# Fitting a minibinder to the β-sheet of PilP

An exposed β-sheet poses two chemical problems at once. Its edge offers backbone groups that need precisely aligned hydrogen-bond partners, while its face carries oily side chains that need covering. This site on the pilus assembly protein PilP presented both to a 94-residue minibinder. All structures and binding outcomes here were computed, not measured.

Target sequence: MIIREAGAADMAKKSEDVNLPPLQRVSVSELSVIGIVWGGFGYMAMVQTPDGKGYAVQRGAKIGNNNGIVSAITEKAVIVEERFTDIYGKKQVREYAKPLHAKESLP

Starting binder: SEDEFAIFRKILKKLLESDDDDTPVLGIKLPADGETATFRITRSELKELRENPDESEEKIVDRPFRLYGKKGNKSARAVLRMILRIIIRLLKAA

Here is the predicted structure of the unmutated complex.
């Protein structure tokens, strides 16, 4: 395990070193589910980063910049679980249910 | 590496082998105009995406927007194009 100063800069540097896909360079909250693909095989999701590029993920894919894993994909949503340790040393689990967004009006 | 998508790549290859050309083999659900739209890809379209990706992508992307007519949905077109490019990449990684 490699321990460094916490922060976005450390995550960005480390992402390039470990040959991580761009999906692991941004937080899960910054990602958008832009499509769900299915057939006789089950589900895959298409996810977009803030720069507008899209990526395919399946269950078990690493996603986000905080140890996120796609735990499920349904016809309506991608479920991501992030496991981390807070500043008090307590283990935390954060779950994002990222629905396929119907485009709503912007403010 | 290719291992993360090996199952999907094998499934795509299998879909190309055995079904009728006009039978839908993939469903794609994507956001469009404040709701969702479902778009289906046939075996023949999947085959063309592998063999002639640039021409096939444009043809498939334009199909839903001819049907809607009045209002271009530039966001949905771009998303569908992005999804098709990912599928093409997976088909070629065989």
């Amino acid at each position: 395990m490699i321990i460094r100063e916490a922060g976005a800069a450390d995550m960005a540097k480390k992402s390039e070193d470990v040959n991580l896909p761009p999906l692991q360079r941004v937080s899960v909250s910054e990602l958008s589910v832009i499509g769900i693909v299915w057939g006789g095989f089950g589900y895959m999701a298409m996810v977009q980063t803030p720069d507008g590029k899209g990526y395919a993920v399946q269950r078990g894919a690493k996603i986000g910049n905080n140890n996120g894993i796609v735990s499920a994909i349904t016809e309506k949503a991608v479920i991501v679980e992030e496991r981390f340790t807070d500043i008090y040393g307590k283990k935390q689990v954060r779950e994002y249910a990222k629905p396929l967004h119907a485009k709503e009006s912007l403010p | 590496s290719e291992d993360e998508f090996a199952i999907f790549r094998k499934i795509l290859k299998k879909l190309l082998e055995s079904d009728d050309d006009d039978t839908p083999v993939l469903g794609i659900k994507l956001p469009a105009d404040g709701e969702t739209a479902t778009f289906r890809i046939t075996r023949s379209e999947l085959k063309e995406l592998r063999e002639n990706p640039d021409e096939s992508e444009e043809k498939i992307v334009d199909r839903p927007f001819r049907l809607y007519g009045k209002k271009g949905n530039k966001s949905a077109r771009a998303v569908l194009r992005m999804i098709l490019r990912i599928i093409i990449r997976l088909l070629k990684a065989a």

In the starting model, the binder's strand 1 paired with target I36 and W38. Helix 1 lay over target F41, M44 and A56, and helix 4 over I34, M46 and G54. A script chose each round's edits and applied them to the running best, and only predicted improvements were carried forward.

## Helix 1 and the strand edge

Round 1 made E4→S/F5→L. Binder E4 had a backbone hydrogen bond to target Q58, and F5 rested on target M44 and A56. With these edits, predicted affinity was preserved, and the starting design stayed. The serine only grazed the target, while the leucine kept A56, suggesting that the lost contacts contributed little at this stage.

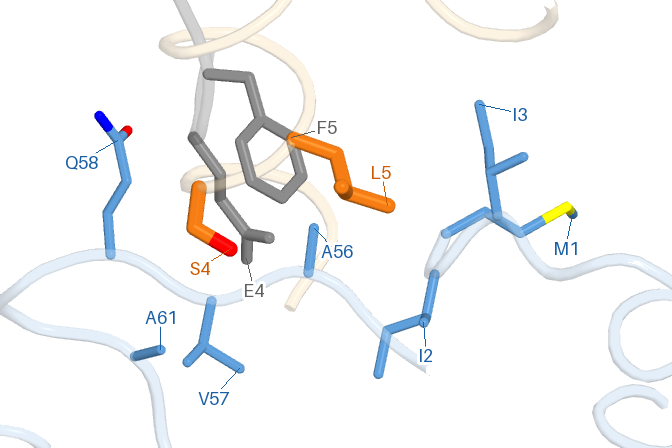
E4→S/F5→L near target A56, V57 and Q58, with old side chains in gray, new ones in orange and target residues in blue. Each close-up shows one of several predicted models, with close polar atoms joined by dashes; only those that persist from model to model count as bonds in the text.

Round 2 tried G27→F, at a glycine whose backbone was hydrogen-bonded to that of target W38. Of the two designs, the better predicted binder was the variant, which became the running best. The phenylalanine kept the bond and laid its ring against W38. Covering the tryptophan probably outweighed the contacts lost elsewhere with target I34 and L100.

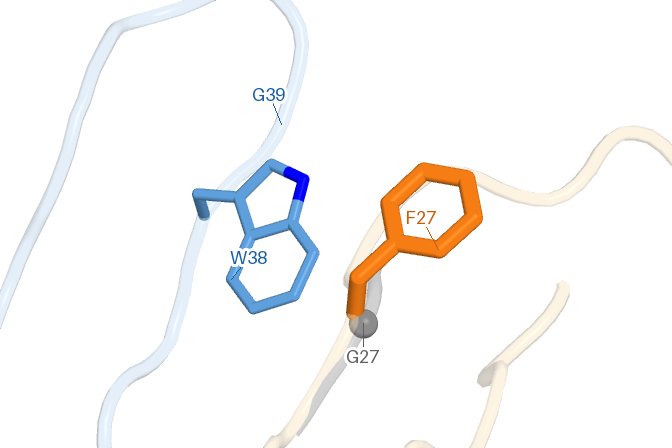
G27→F beside target W38 and G39.

## The helices at the rim

Round 3 combined I7→S/V79→W. Binder I7 had brushed target Q58, and V79 had sat against target I34. Bearing both edits, the binder was predicted to bind with about unchanged strength, so neither was kept. The serine hydrogen-bonded to Q58 and the tryptophan still met I34. An exposed hydrogen bond may do little more than replace one with water.

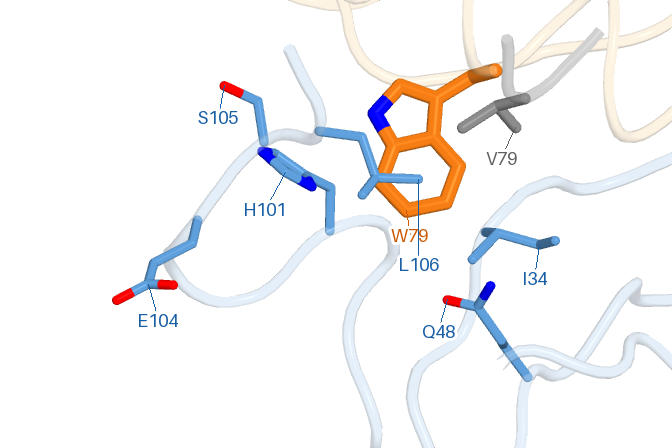
V79→W among target I34, Q48 and H101.

Round 4 made S1→H, at a terminal residue that had skimmed target P21. The computed affinity roughly equalled that of the running best, which stood. Histidine settled against the proline, but a chain end may be too mobile to profit.

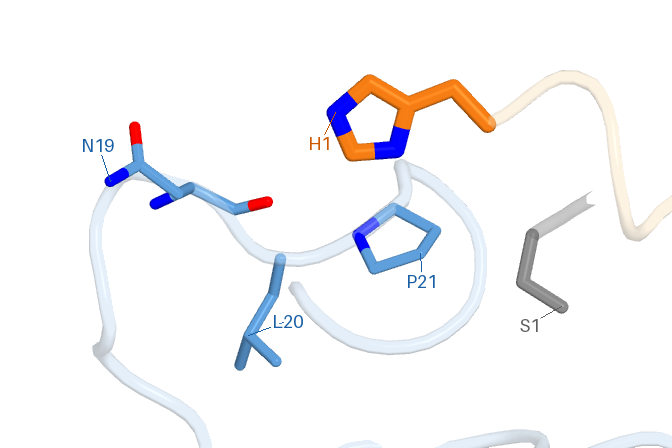
S1→H near target N19, L20 and P21.

## Strand 1 and its neighbours

Round 5 made V25→I/F27→Q. Binder V25 had lightly touched target W38, G39 and F41, while F27 covered W38. With these edits, predicted affinity fell, and both were dropped. Glutamine retained the backbone bond and the contact with W38, and isoleucine remained peripheral. The contacts did not explain the decline, and either edit could have caused it.

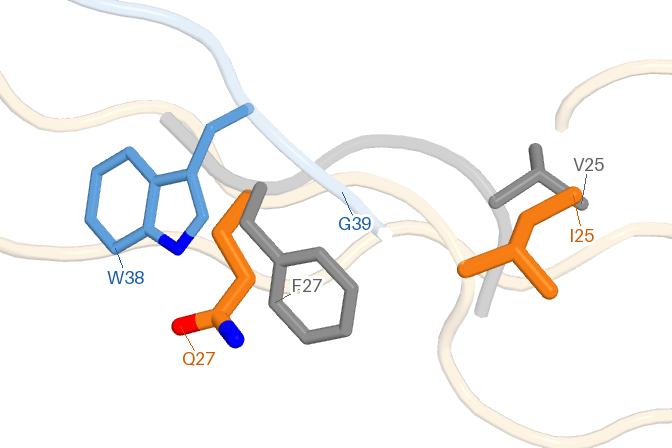
V25→I/F27→Q beside target W38 and G39.

Round 6 tried I28→L/I83→V, at isoleucines that leaned on target V37 and M46, respectively. The running best was the better predicted binder of the two. Leucine still reached V37, but valine had no stable contact, and binder F8 lost target F41, despite new contacts elsewhere. Uncovering M46 was a plausible cost, though the changed branching at position 28 could also have mattered.

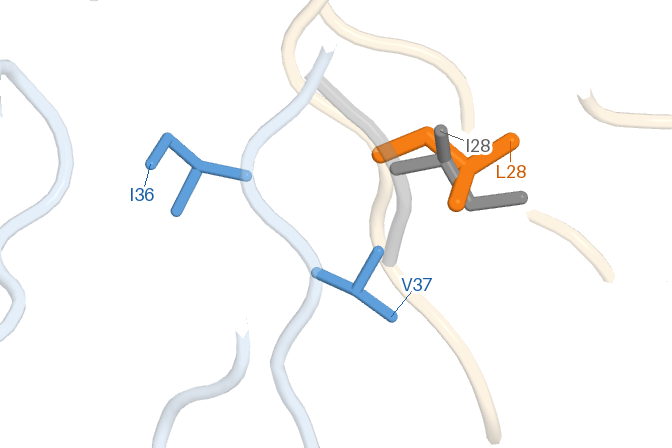
I28→L next to target I36 and V37.

Round 7 paired F5→S/V25→Y. Binder F5 was then resting on target A56, with V25 at the fringe of target W38, G39 and F41. The variant was expected to bind about as strongly and was not adopted. Serine made no lasting contact and tyrosine only glancing ones, so neither position seemed to bear much load in this design.

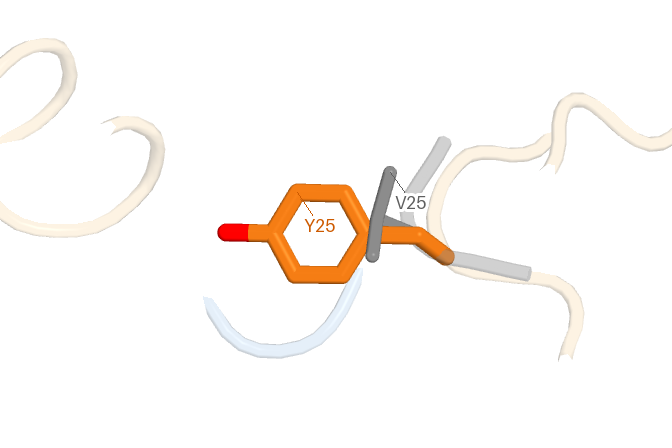
V25→Y, with no target residue close enough to be drawn.

Round 8 made E4→A/E55→R. Binder E4 had loose contacts around target Q58, and E55, on helix 3, had no persistent partner. Modelled affinity matched that of the running best, which stayed. Alanine nestled against Q58, binder I83 picked up target V37, and arginine remained unengaged. Neither acidic side chain appeared essential.

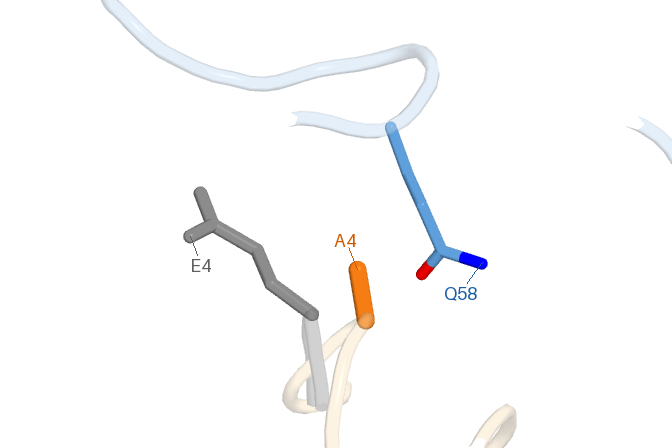
E4→A near target Q58, with the old binder laid onto the new pose.

Round 9 introduced I11→E/L30→I. Binder I11 had lain against target F41, and L30 had just reached target I34 and L100. Here predicted affinity climbed, and both edits were carried forward. Glutamate still met F41, presumably through its methylene groups. Isoleucine added a light touch on target G35, and neighbouring binder P31 regained target I34. A β-branched residue may have steadied the strand, but neither edit was tested alone.

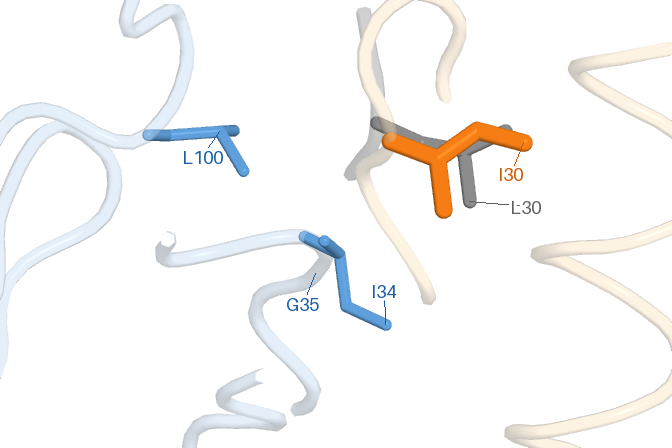
L30→I beside target I34, G35 and L100.

Round 10 tried V25→E/I83→A. Binder V25 still skirted target W38, G39 and F41, and I83 pressed on target M46. The prediction favored the running best over this variant. Glutamate stayed marginal, and alanine still contacted M46, although a methyl group offers far less surface. As in round 6, shrinking position 83 was a likely but unisolated cause.

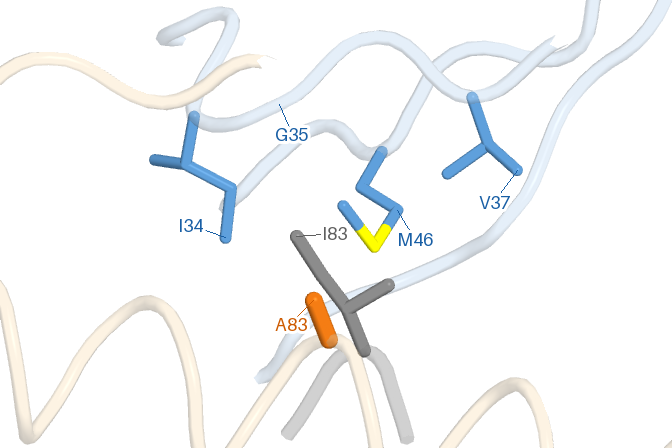
I83→A near target I34, V37 and M46.

Round 11 made F27→N alone, replacing the ring that covered target W38. Bearing asparagine, the binder had essentially unchanged predicted strength, and F27 was retained. The new residue kept the strand pairing, lay against W38 and added a hydrogen bond to its backbone. That bond, which glutamine had lacked in round 5, may have compensated for the missing ring.

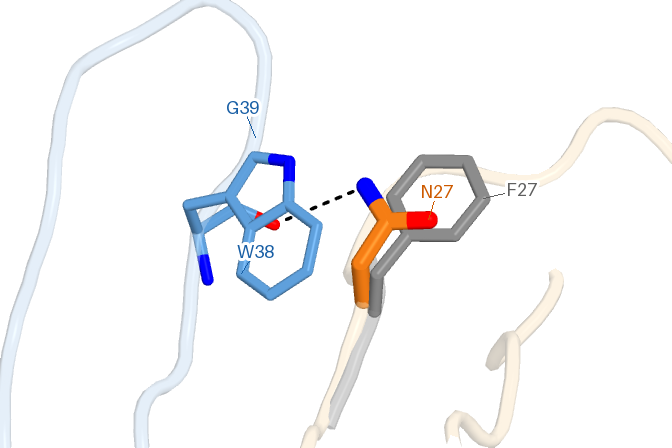
F27→N beside target W38 and G39.

## Helix 1 on the sheet face

Round 12 made F8→V/L26→V. Binder F8 had contacted target F41, M44 and Q58, and L26 had contacted target V37 and F41. The pair's predicted affinity exceeded that of the running best, and both edits were kept. Both valines met F41, and V8 also held M44. Binder E4 and F5 now reached target M1, and E4 recovered its backbone bond to Q58. Less bulk may have let helix 1 seat more closely.

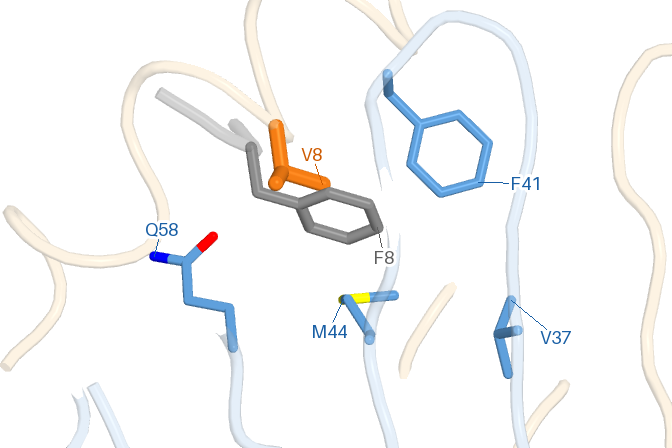
F8→V among target V37, F41, M44 and Q58.

Round 13 tried F5→K/I28→V. By now binder F5 spanned target M1, M44, A56, V57 and Q58, while I28 sat on target V37. With these edits, predicted affinity dropped sharply, and they were discarded. Valine kept V37, but lysine merely brushed Q58. Binder E4 lost its bond to Q58, and binder I86 lost target A56. A charge in this largely oily patch probably disturbed the helix, although the shorter residue at 28 may have shared the blame.

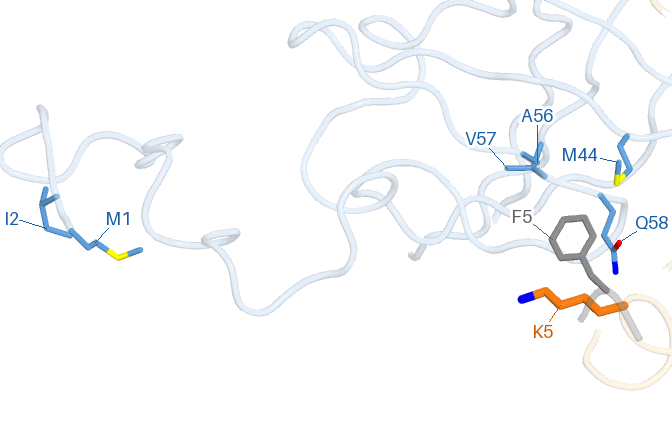
F5→K near target M1, M44, A56 and Q58.

## Along helix 4

Round 14 made I86→A, at a residue bridging target I3, M46 and A56. Neither design was the clearly better predicted binder, so I86 stayed. Alanine only grazed M46, and contacts with target M1 and R4 disappeared. Why those losses cost so little was not evident from the contacts.

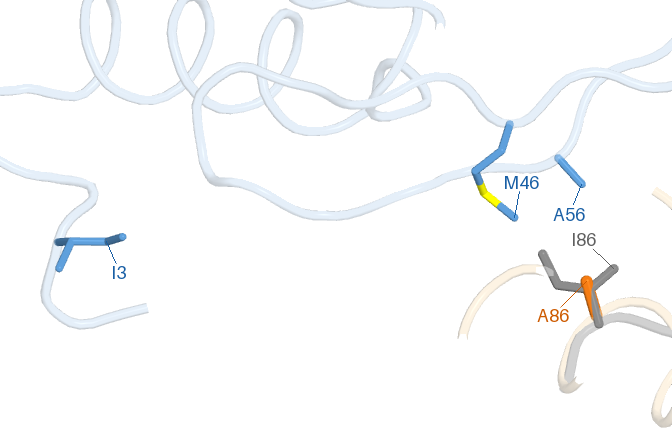
I86→A beside target I3, M46 and A56.

Round 15 combined E2→D/L90→F. Binder E2 had faintly touched target M1, and L90 had rested on target I3 and M44. The variant was modelled to bind with similar strength and was set aside. Aspartate found no partner, phenylalanine kept only M44, and other contacts with M1 and I3 lapsed. The target's N-terminal segment seemed to contribute little.

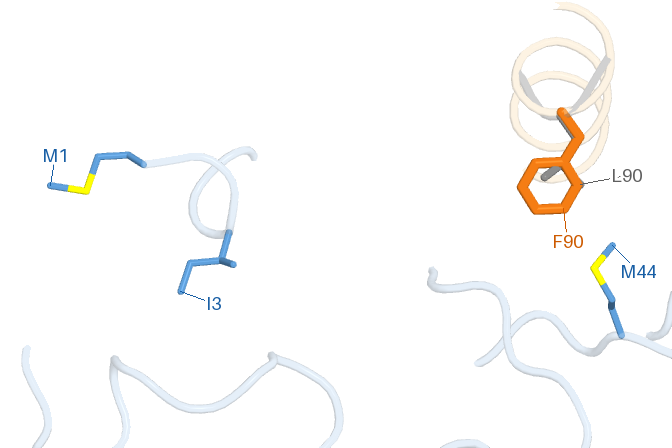
L90→F near target M1, I3 and M44.

Round 16 made A78→R/K92→R, at two positions without stable target contacts. The expected affinity was level with that of the running best, which stood. Neither arginine engaged PilP, the likely reason that little changed.

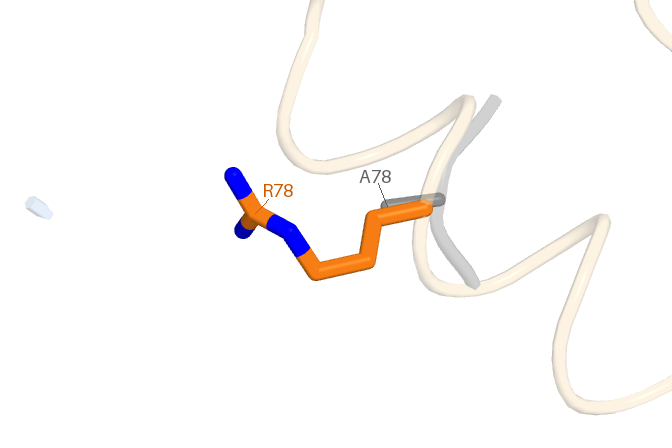
A78→R, with no target residue near enough to be shown.

Round 17 tried I86→V, again at the isoleucine touching target I3, M46 and A56. With this edit, predicted affinity held steady, and I86 remained. Valine kept M46 and A56, while contacts with target M1 and R4 went, consistent with those being dispensable.

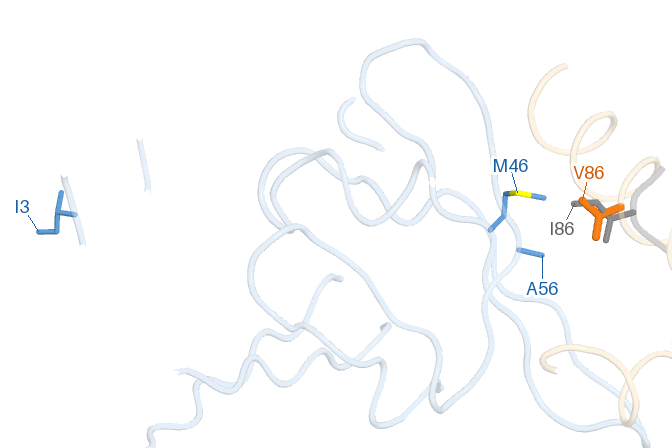
I86→V beside target I3, M46 and A56.

## The interface as a whole

The best design came from round 12 and carried F8→V/I11→E/L26→V/G27→F/L30→I. It was predicted to bind far better than the start, with a confidently modelled interface.

Final binder: SEDEFAIVRKELKKLLESDDDDTPVVFIKIPADGETATFRITRSELKELRENPDESEEKIVDRPFRLYGKKGNKSARAVLRMILRIIIRLLKAA

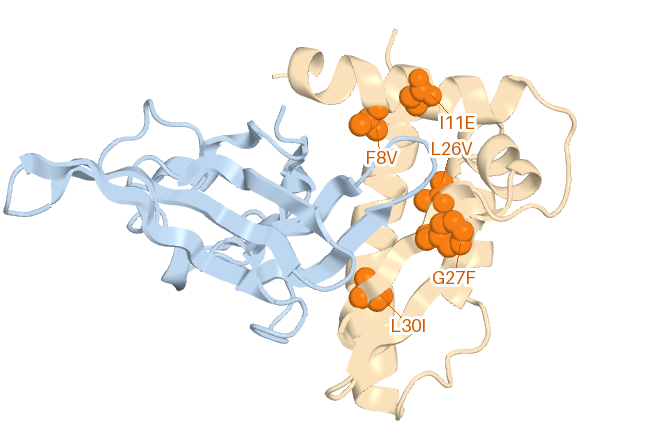
The final complex, with the target in pale blue, the binder in pale orange and side chains that differ from the start as orange spheres.

The predictions favored a binder strand whose positions 27 and 29 paired with the backbones of target W38 and I36. Position 27 gave the only gain traceable to one edit: phenylalanine against W38 beat glycine, and a hydrogen-bonding asparagine served about as well. Around target F41 and M44, they favored compact valines at binder positions 8 and 26, taken together. Binder E11 and I30 were likewise favored as a pair.

They also favored keeping isoleucine at binder positions 28 and 83, over target V37 and M46. Every variant altering either fared worse, though each carried a second edit. Binder position 5 tolerated smaller uncharged residues early on, but once its ring was broadly engaged, lysine there alongside I28→V was the clearest combination to avoid. Position 86 accepted smaller nonpolar side chains, and extra bulk or positive charge at the rim brought no predicted benefit.